User: A tyrosine on a short loop between two strands marks this site on ribosome-recycling factor from Bifidobacterium. How does a 94-residue minibinder meet it?

Target: MANVVDQSKEQMKKSVESTKENFAGIRTGRANPALLNGIVVEYYGAPTPLKHVATIGVPEPRTLSVTPFDPSQANAVEKALRDSDLGASPRRNGSAILLTMPELTEDRRKEYVKLAKSKAEDGKVAVRNIRRKSKEAIDKAVKDGEMGEDEGDRLLKELDKVTKATTDELDALLEAKQKEIMEV

Starting binder: SQEAIEAALYRFIFALVHRVHKRFVRKGLSKEAMAFAVQVMIAYGEGRLEESERHFEKLLGAATGEQARFIRELFKNDVGPRFERMFERLRRMQ

The predicted pose of the binder on its target:
């Protein structure tokens, strides 16, 4: 029985991770340097991760900037970006190469906000179900004499703390996703 | 910061790569040799010494005897000392 709250914590953590994955599936076109993590440049003929040969910035919410450290390799960097599956065409702007993602329509923003709220609520429902089952297990152990009432009360207080922390985390994730959607 | 240290390291590596490239072109070294040299310098800068040595062996294998002598002297007398000075600078940034 000492493991019931620890088990609940792990199950709730999985619900948080599932919500993060669901939010990643809501693709807003927001510029994020992580979008370039898989890009490899033929740098003087040697395959080299883009992040090692350029500074990557986000000058605007839908725009990535890539500034090669060595200007003589700018064509190689641009080619690697063009050959990628980002869905944006690179354009030179001085020493930087710019990638601009498509803008969201207002109708698409409203749709994505609703979807994010729905996915966060699904996560909270999962957390509440985990709490309910764990509380039932603790109450049964007390009733069956497997656990004292004072120990049961302590575990229920711990369960409530973990539940609140998890729902607060889901609220923070939703707030961050809503901000992302409204800013692109 | 650690991000600033990493950026300084790669800026140095690829400035050095450019310098080495100019020397390789003048000595008629192949594009294949240059690719190995880049891999040597990246691995060395990242602290992957065994990998750097493997790439260096391939680099020497892509060169004639006279070119191999040039490569050994360049790395011993120019590339290596520049890395050492850069590593000292990076330690001071910590």
């Amino acid at each position: 029985m000492a493991n019931v709250v620890d088990q609940s914590k792990e199950q709730m953590k999985k619900s948080v991770e599932s919500t993060k994955e669901n939010f990643a599936g809501i693709r807003t076109g927001r510029a994020n340097p992580a979008l370039l993590n898989g890009i490899v440049v033929e740098y003087y003929g040697a395959p080299t991760p883009l992040k090692h040969v350029a500074t990557i910035g986000v000058p605007e919410p839908r725009t990535l900037s890539v500034t090669p450290f060595d200007p003589s390799q700018a064509n190689a960097v641009e080619k690697a970006l063009r050959d990628s599956d980002l869905g944006a065409s690179p354009r030179r702007n001085g020493s930087a190469i710019l990638l601009t993602m498509p803008e969201l329509t207002e109708d698409r923003r409203k749709e994505y906000v609703k979807l994010a709220k729905s996915k966060a609520e699904d996560g909270k429902v999962a957390v509440r179900n985990i709490r309910r089952k764990s509380k039932e297990a603790i109450d049964k152990a007390v009733k069956d004499g497997e656990m004292g009432e004072d120990e049961g009360d302590r575990l229920l207080k711990e369960l409530d703390k973990v539940t609140k922390a998890t729902t607060d985390e889901l609220d923070a994730l939703l707030e961050a996703k809503q901000k992302e959607i409204m800013e692109v | 910061s650690q991000e600033a240290i990493e950026a300084a390291l790669y800026r140095f590596i690829f400035a050095l790569v450019h310098r080495v490239h100019k020397r390789f072109v003048r000595k008629g070294l192949s594009k294949e040799a240059m690719a190995f040299a880049v891999q040597v310098m990246i691995a060395y800068g990242e602290g992957r010494l065994e990998e750097s040595e493997r790439h260096f062996e391939k680099l020497l294998g892509a060169a004639t005897g006279e070119q191999a002598r040039f490569i050994r002297e360049l790395f011993k007398n120019d590339v290596g000392p520049r890395f050492e000075r850069m590593f000292e600078r990076l330690r001071r940034m910590q």

Expert: That is target Tyr44. The structures and binding effects described here, however plausible, are computed rather than measured.

From binder helix 1, Val17 and His21 rest against that tyrosine and His18 hydrogen-bonds to it. Tyr10 meets target His52, Arg11 meets target Phe69, and Phe14 spans target Tyr43, Thr48, His52 and Val53. From binder helix 2, Met34, Ala35 and Val38 cover the target's Tyr44 to Ala46 stretch.

User: Could Y10I, A35R and Q39K boost binding?

Expert: No, they are predicted to reduce it. Tyr10 and Ala35 originally touch target His52 and Gly45, while Gln39 grazes target Ala46 and Pro47. The variant cannot be placed reliably, so its contacts offer no explanation. The starting binder remains the working design.

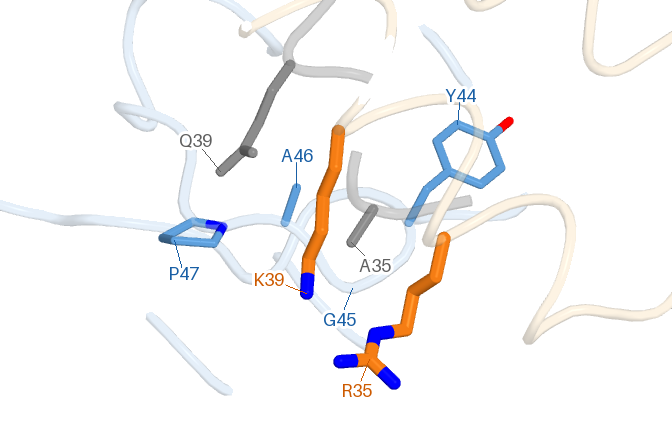
A35R and Q39K beside target Tyr44 to Pro47, with old side chains gray, new ones orange and target residues blue. Each close-up shows one of several predicted models, with close polar atoms joined by dashes; the text goes by what most predictions agree on, which may be fewer bonds.

User: What's the effect of Y10N and H21V?

Expert: Negative, by prediction. These helix 1 replacements remove the rings lying against target His52 and Tyr44. Lost packing may matter, but no dependable pose emerges to check that.

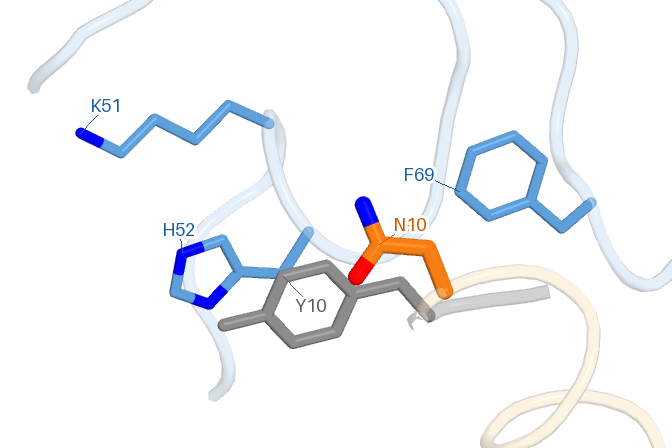
Y10N near target Lys51, His52 and Phe69, with the variant overlaid on the earlier pose.

User: Suppose someone swaps in Y10A and I42H. Is that an upgrade?

Expert: No, more of a wash in the predictions, so neither stays. Ala10 only brushes target His52, while helix 2's position 42 goes from skimming target Thr48 to resting on that histidine. Phe14 and Val17 also gain contacts, so gains may offset the loss.

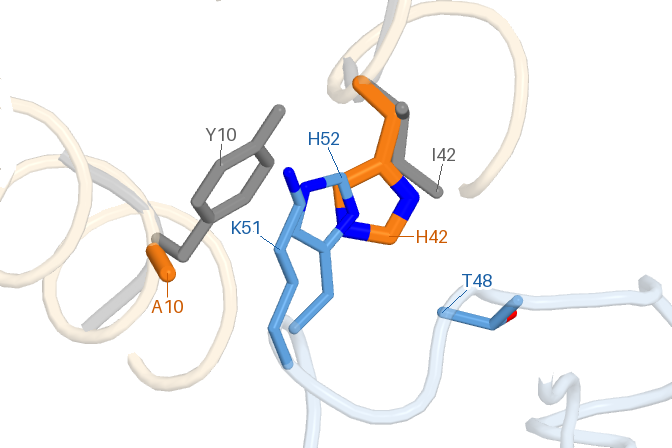
Y10A and I42H near target Thr48, Lys51 and His52, with the old binder overlaid on the new pose.

User: Could H18D and V38I strengthen binding?

Expert: No, weaker binding is expected. His18 hydrogen-bonds to target Tyr44, and Val38 fits against target Tyr44 and Ala46. Aspartate might lose that bond and isoleucine might crowd the loop, but the variant's placement is uncertain.

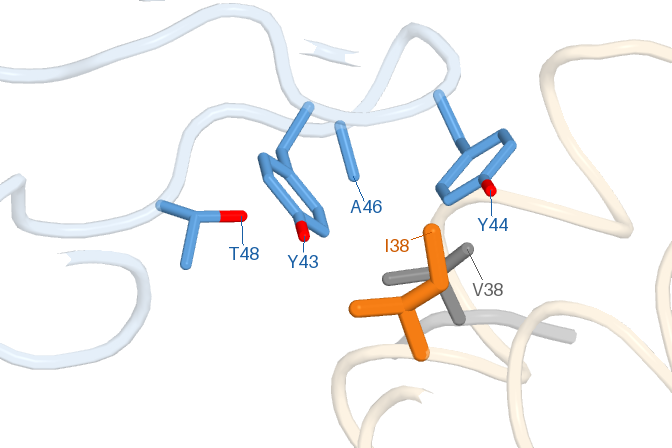
V38I beside target Tyr43, Tyr44, Ala46 and Thr48.

User: What do M34F, A35L and I42T do to binding?

Expert: Negative, as modelled. Met34 and Ala35 sit against target Tyr44 and Gly45, and Ile42 hardly reaches target Thr48. Added bulk could obstruct the loop, though without a trustworthy pose that is conjecture.

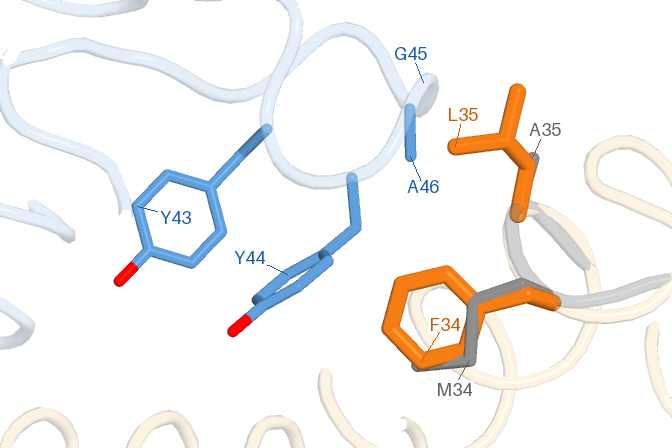
A35L and M34F near target Tyr43 to Ala46, with the variant overlaid on the earlier pose.

User: Would swapping in Y10F, M34F and I42W be an upgrade?

Expert: No, a predicted downgrade. Position 10, by target His52, loses its hydroxyl, and large rings enter the positions facing target Tyr44 and Thr48. No reliable complex shows which change matters.

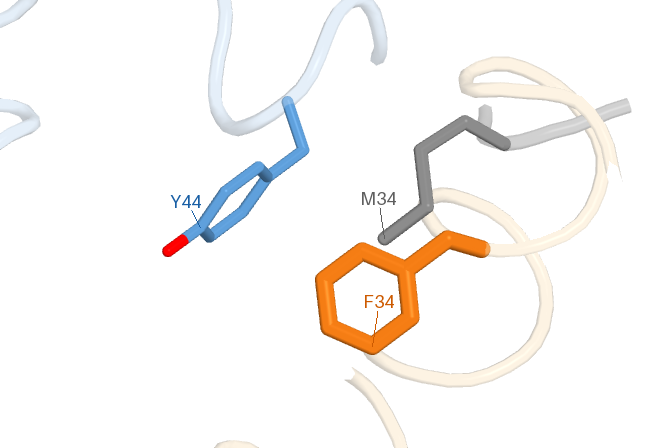
M34F beside target Tyr44.

User: Could R11P and F14A boost binding?

Expert: Yes, predicted binding improves greatly, and both enter the working design. Pro11 keeps arginine's contact with target Phe69. Ala14 gives up phenylalanine's broad patch and also settles against that ring. Meanwhile Tyr10 gains a hydrogen bond to target His52, and Ile42 closes onto target Thr48. Removing bulk at 14 may let the helices seat better, although this round does not separate the replacements.

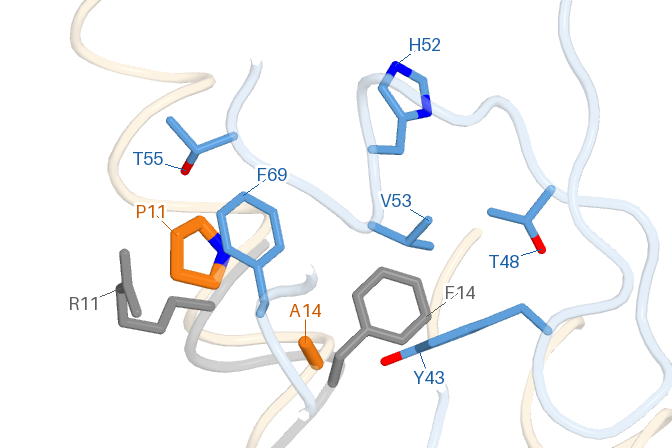
F14A and R11P among target Tyr43, Thr48, His52, Val53, Thr55 and Phe69.

User: What's the effect of Y10G, A14S and E46Q?

Expert: Negative, and strongly so in the prediction. Gly10 loses tyrosine's packing and hydrogen bond with target His52, and His18 stops resting on target Asp70. New hydrogen bonds, from Ser14 to target Tyr43 and helix 2's Gln46 to target His52, apparently fail to compensate. Glycine may also loosen helix 1.

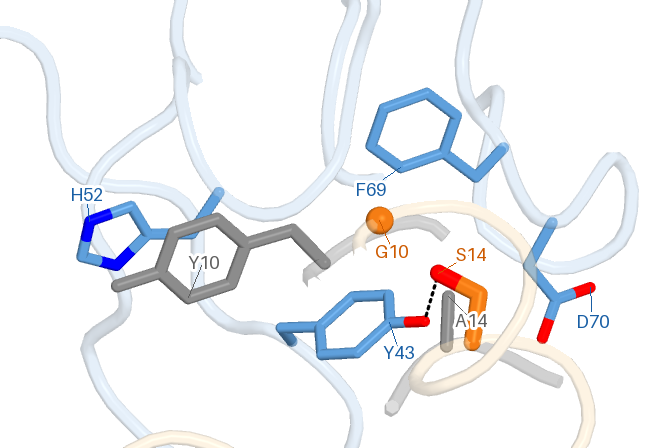
A14S and Y10G near target Tyr43, His52, Phe69 and Asp70.

User: Suppose A7L, P11R and I42F go in. An upgrade?

Expert: Yes, a predicted upgrade, and all three are carried forward. On helix 1, Leu7 reaches target Phe69, where alanine has no steady contact. The restored Arg11 touches the same ring, and Phe42 adds target Tyr43 to isoleucine's contact with target Thr48. Fuller hydrophobic packing and removal of a helix-straining proline could each contribute.

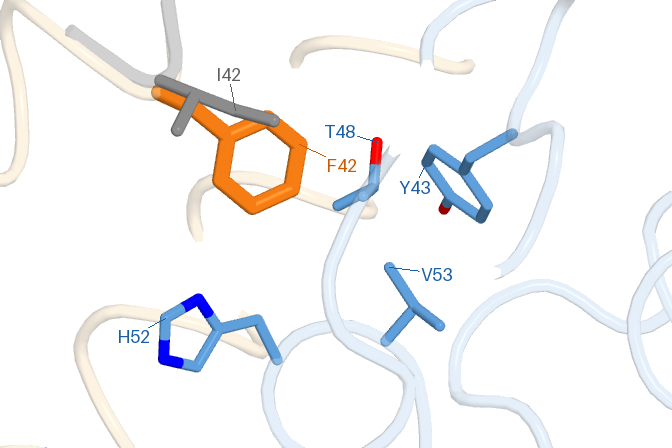
I42F beside target Tyr43, Thr48, His52 and Val53.

User: Could L7I, A35V and E46D tighten binding?

Expert: No, it is expected to stay level, so the working design stands. Ile7 still meets target Phe69, and Val35 still covers target Gly45 and Ala46. The shorter Asp46 loses glutamate's hydrogen bond to target His52, and Gln39 slips off target Ala46, perhaps balanced by new packing from Tyr10, Val17 and Phe42.

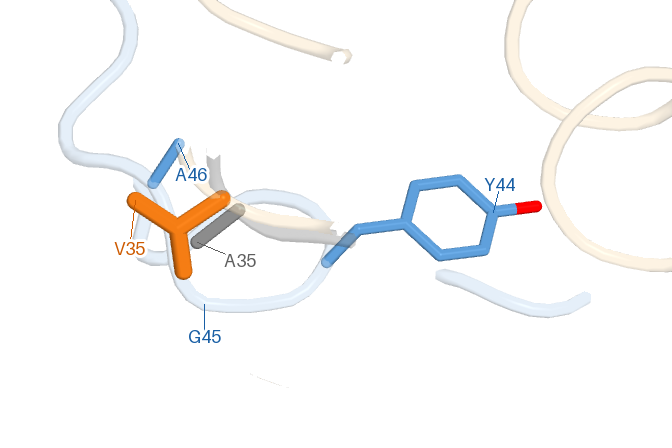
A35V beside target Tyr44, Gly45 and Ala46.

User: And the effect of H18R, G65E and G80L?

Expert: Neutral, as computed, and none is kept. Arg18 trades histidine's hydrogen bonds to target Tyr44 and Asp70 for a salt bridge with that aspartate, plausibly an even exchange. Positions 65 and 80, on binder helix 4, make no lasting target contact before or after.

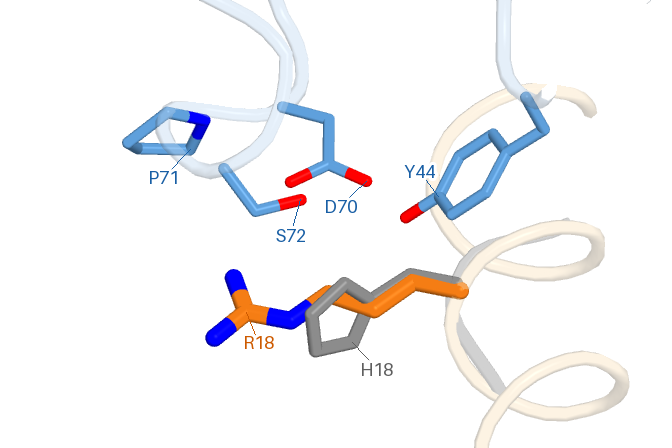
H18R near target Tyr44, Asp70, Pro71 and Ser72.

User: Would putting in F36A and E46S be an upgrade?

Expert: No, the prediction is a wash, and the working design is unchanged. Position 36 on helix 2 stays off the interface. Ser46 drops the hydrogen bond to target His52 while Phe42 gains contact with that ring, suggesting the bond is dispensable.

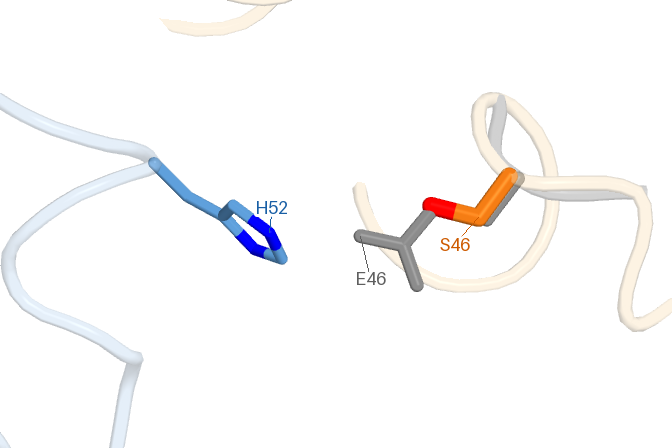
E46S near target His52.

User: Could Y10A and R11V boost binding?

Expert: No, predicted binding falls. Ala10 and Val11 both touch target Phe69, but tyrosine's packing and hydrogen bond with target His52 vanish, even as Phe42 reaches that histidine. Y10A is tolerated in the earlier round with I42H, so its cost may depend on its surroundings, or valine, a poor helix former, may be responsible.

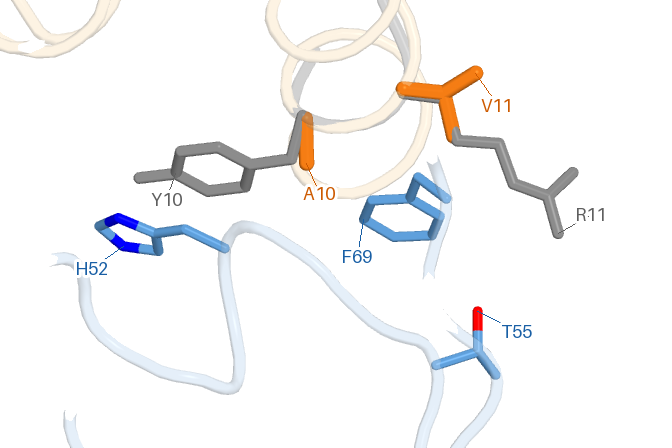
Y10A and R11V near target His52, Thr55 and Phe69.

User: What's the effect of L7D, M34I and V38M?

Expert: Negative, by a large predicted margin. Asp7 exchanges leucine's nonpolar contact with target Phe69 for a hydrogen bond to target Thr55. Ile34 scarcely reaches target Tyr44. Met38 adds target Tyr43, but Ala35 and Gln39 lose their packing around target Ala46. Both hydrophobic patches may be disturbed.

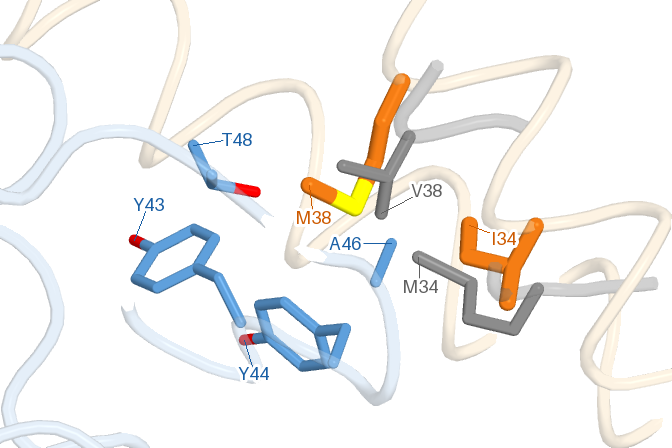
V38M and M34I beside target Tyr43, Tyr44, Ala46 and Thr48.

User: Suppose someone swaps in K31L and Q39I. Is that an upgrade?

Expert: No, a steep predicted downgrade. Position 31 on helix 2 only grazes target Tyr44 either way, while Ile39 retains little of glutamine's contact with target Ala46. These small changes do not explain so large a drop.

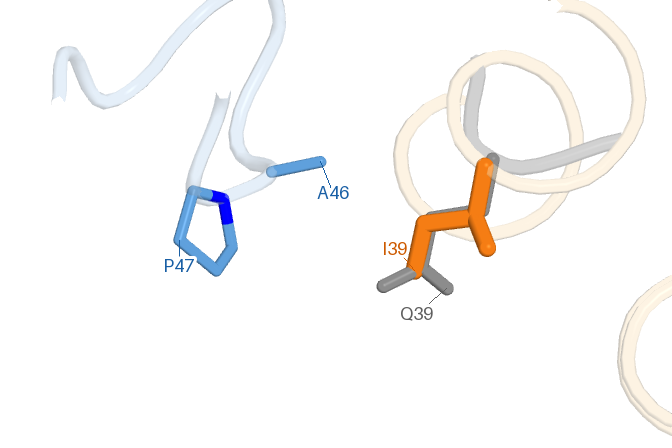
Q39I beside target Ala46 and Pro47.

User: Could A14P and Q39R improve binding?

Expert: No, modelled binding drops sharply. Pro14 adds target Tyr43 to alanine's contact with target Phe69, but Leu7 leaves the latter ring and Tyr10 loses its hydrogen bond to target His52. Arg39 merely skims target Gly45 to Pro47. Proline here may distort helix 1, and looser packing at 39 may contribute.

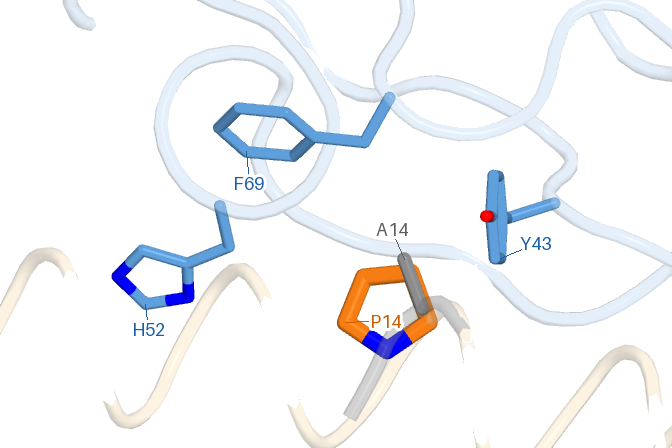
A14P near target Tyr43, His52 and Phe69.

User: Which design comes out best?

Expert: The working design carrying A7L, F14A and I42F, with Arg11 restored. It is predicted to bind far better than the start, with a confidently modelled interface.

Final binder: SQEAIELALYRFIAALVHRVHKRFVRKGLSKEAMAFAVQVMFAYGEGRLEESERHFEKLLGAATGEQARFIRELFKNDVGPRFERMFERLRRMQ

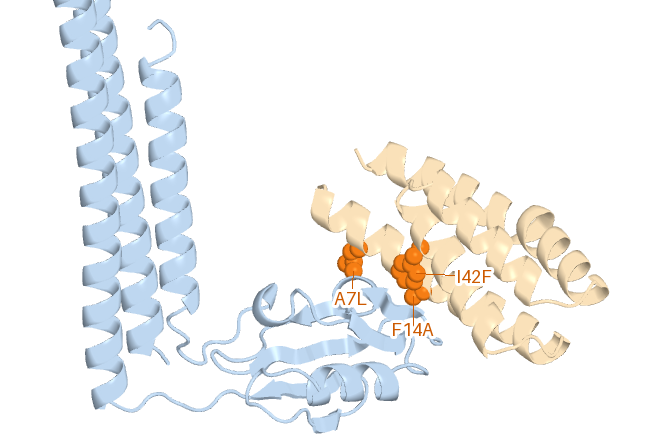
The final complex, with the target pale blue, the binder pale orange and side chains that differ from the start as orange spheres.

User: What does this target want from a binder?

Expert: The predictions favor close packing around its aromatic residues. Target Phe69 takes a branched hydrophobic residue at binder position 7, Arg11 and a small alanine at 14. Target Tyr43 and Thr48 take the ring of Phe42, and target His52 takes packing and a hydrogen bond from Tyr10. Around target Tyr44 to Ala46, the favored set is nonpolar Val17, Met34 and Val38, a compact residue at 35, His21 and Gln39. Histidine or arginine at 18 engages target Asp70, while binder position 46 appears tolerant.

Because the replacements come in groups, individual blame is uncertain. Still, the predictions disfavor designs with aspartate at 7, glycine at 10, phenylalanine or proline at 14, much extra bulk against the target loop, or Gln39 replaced. Extra hydrogen bonds do not appear to make up for lost packing.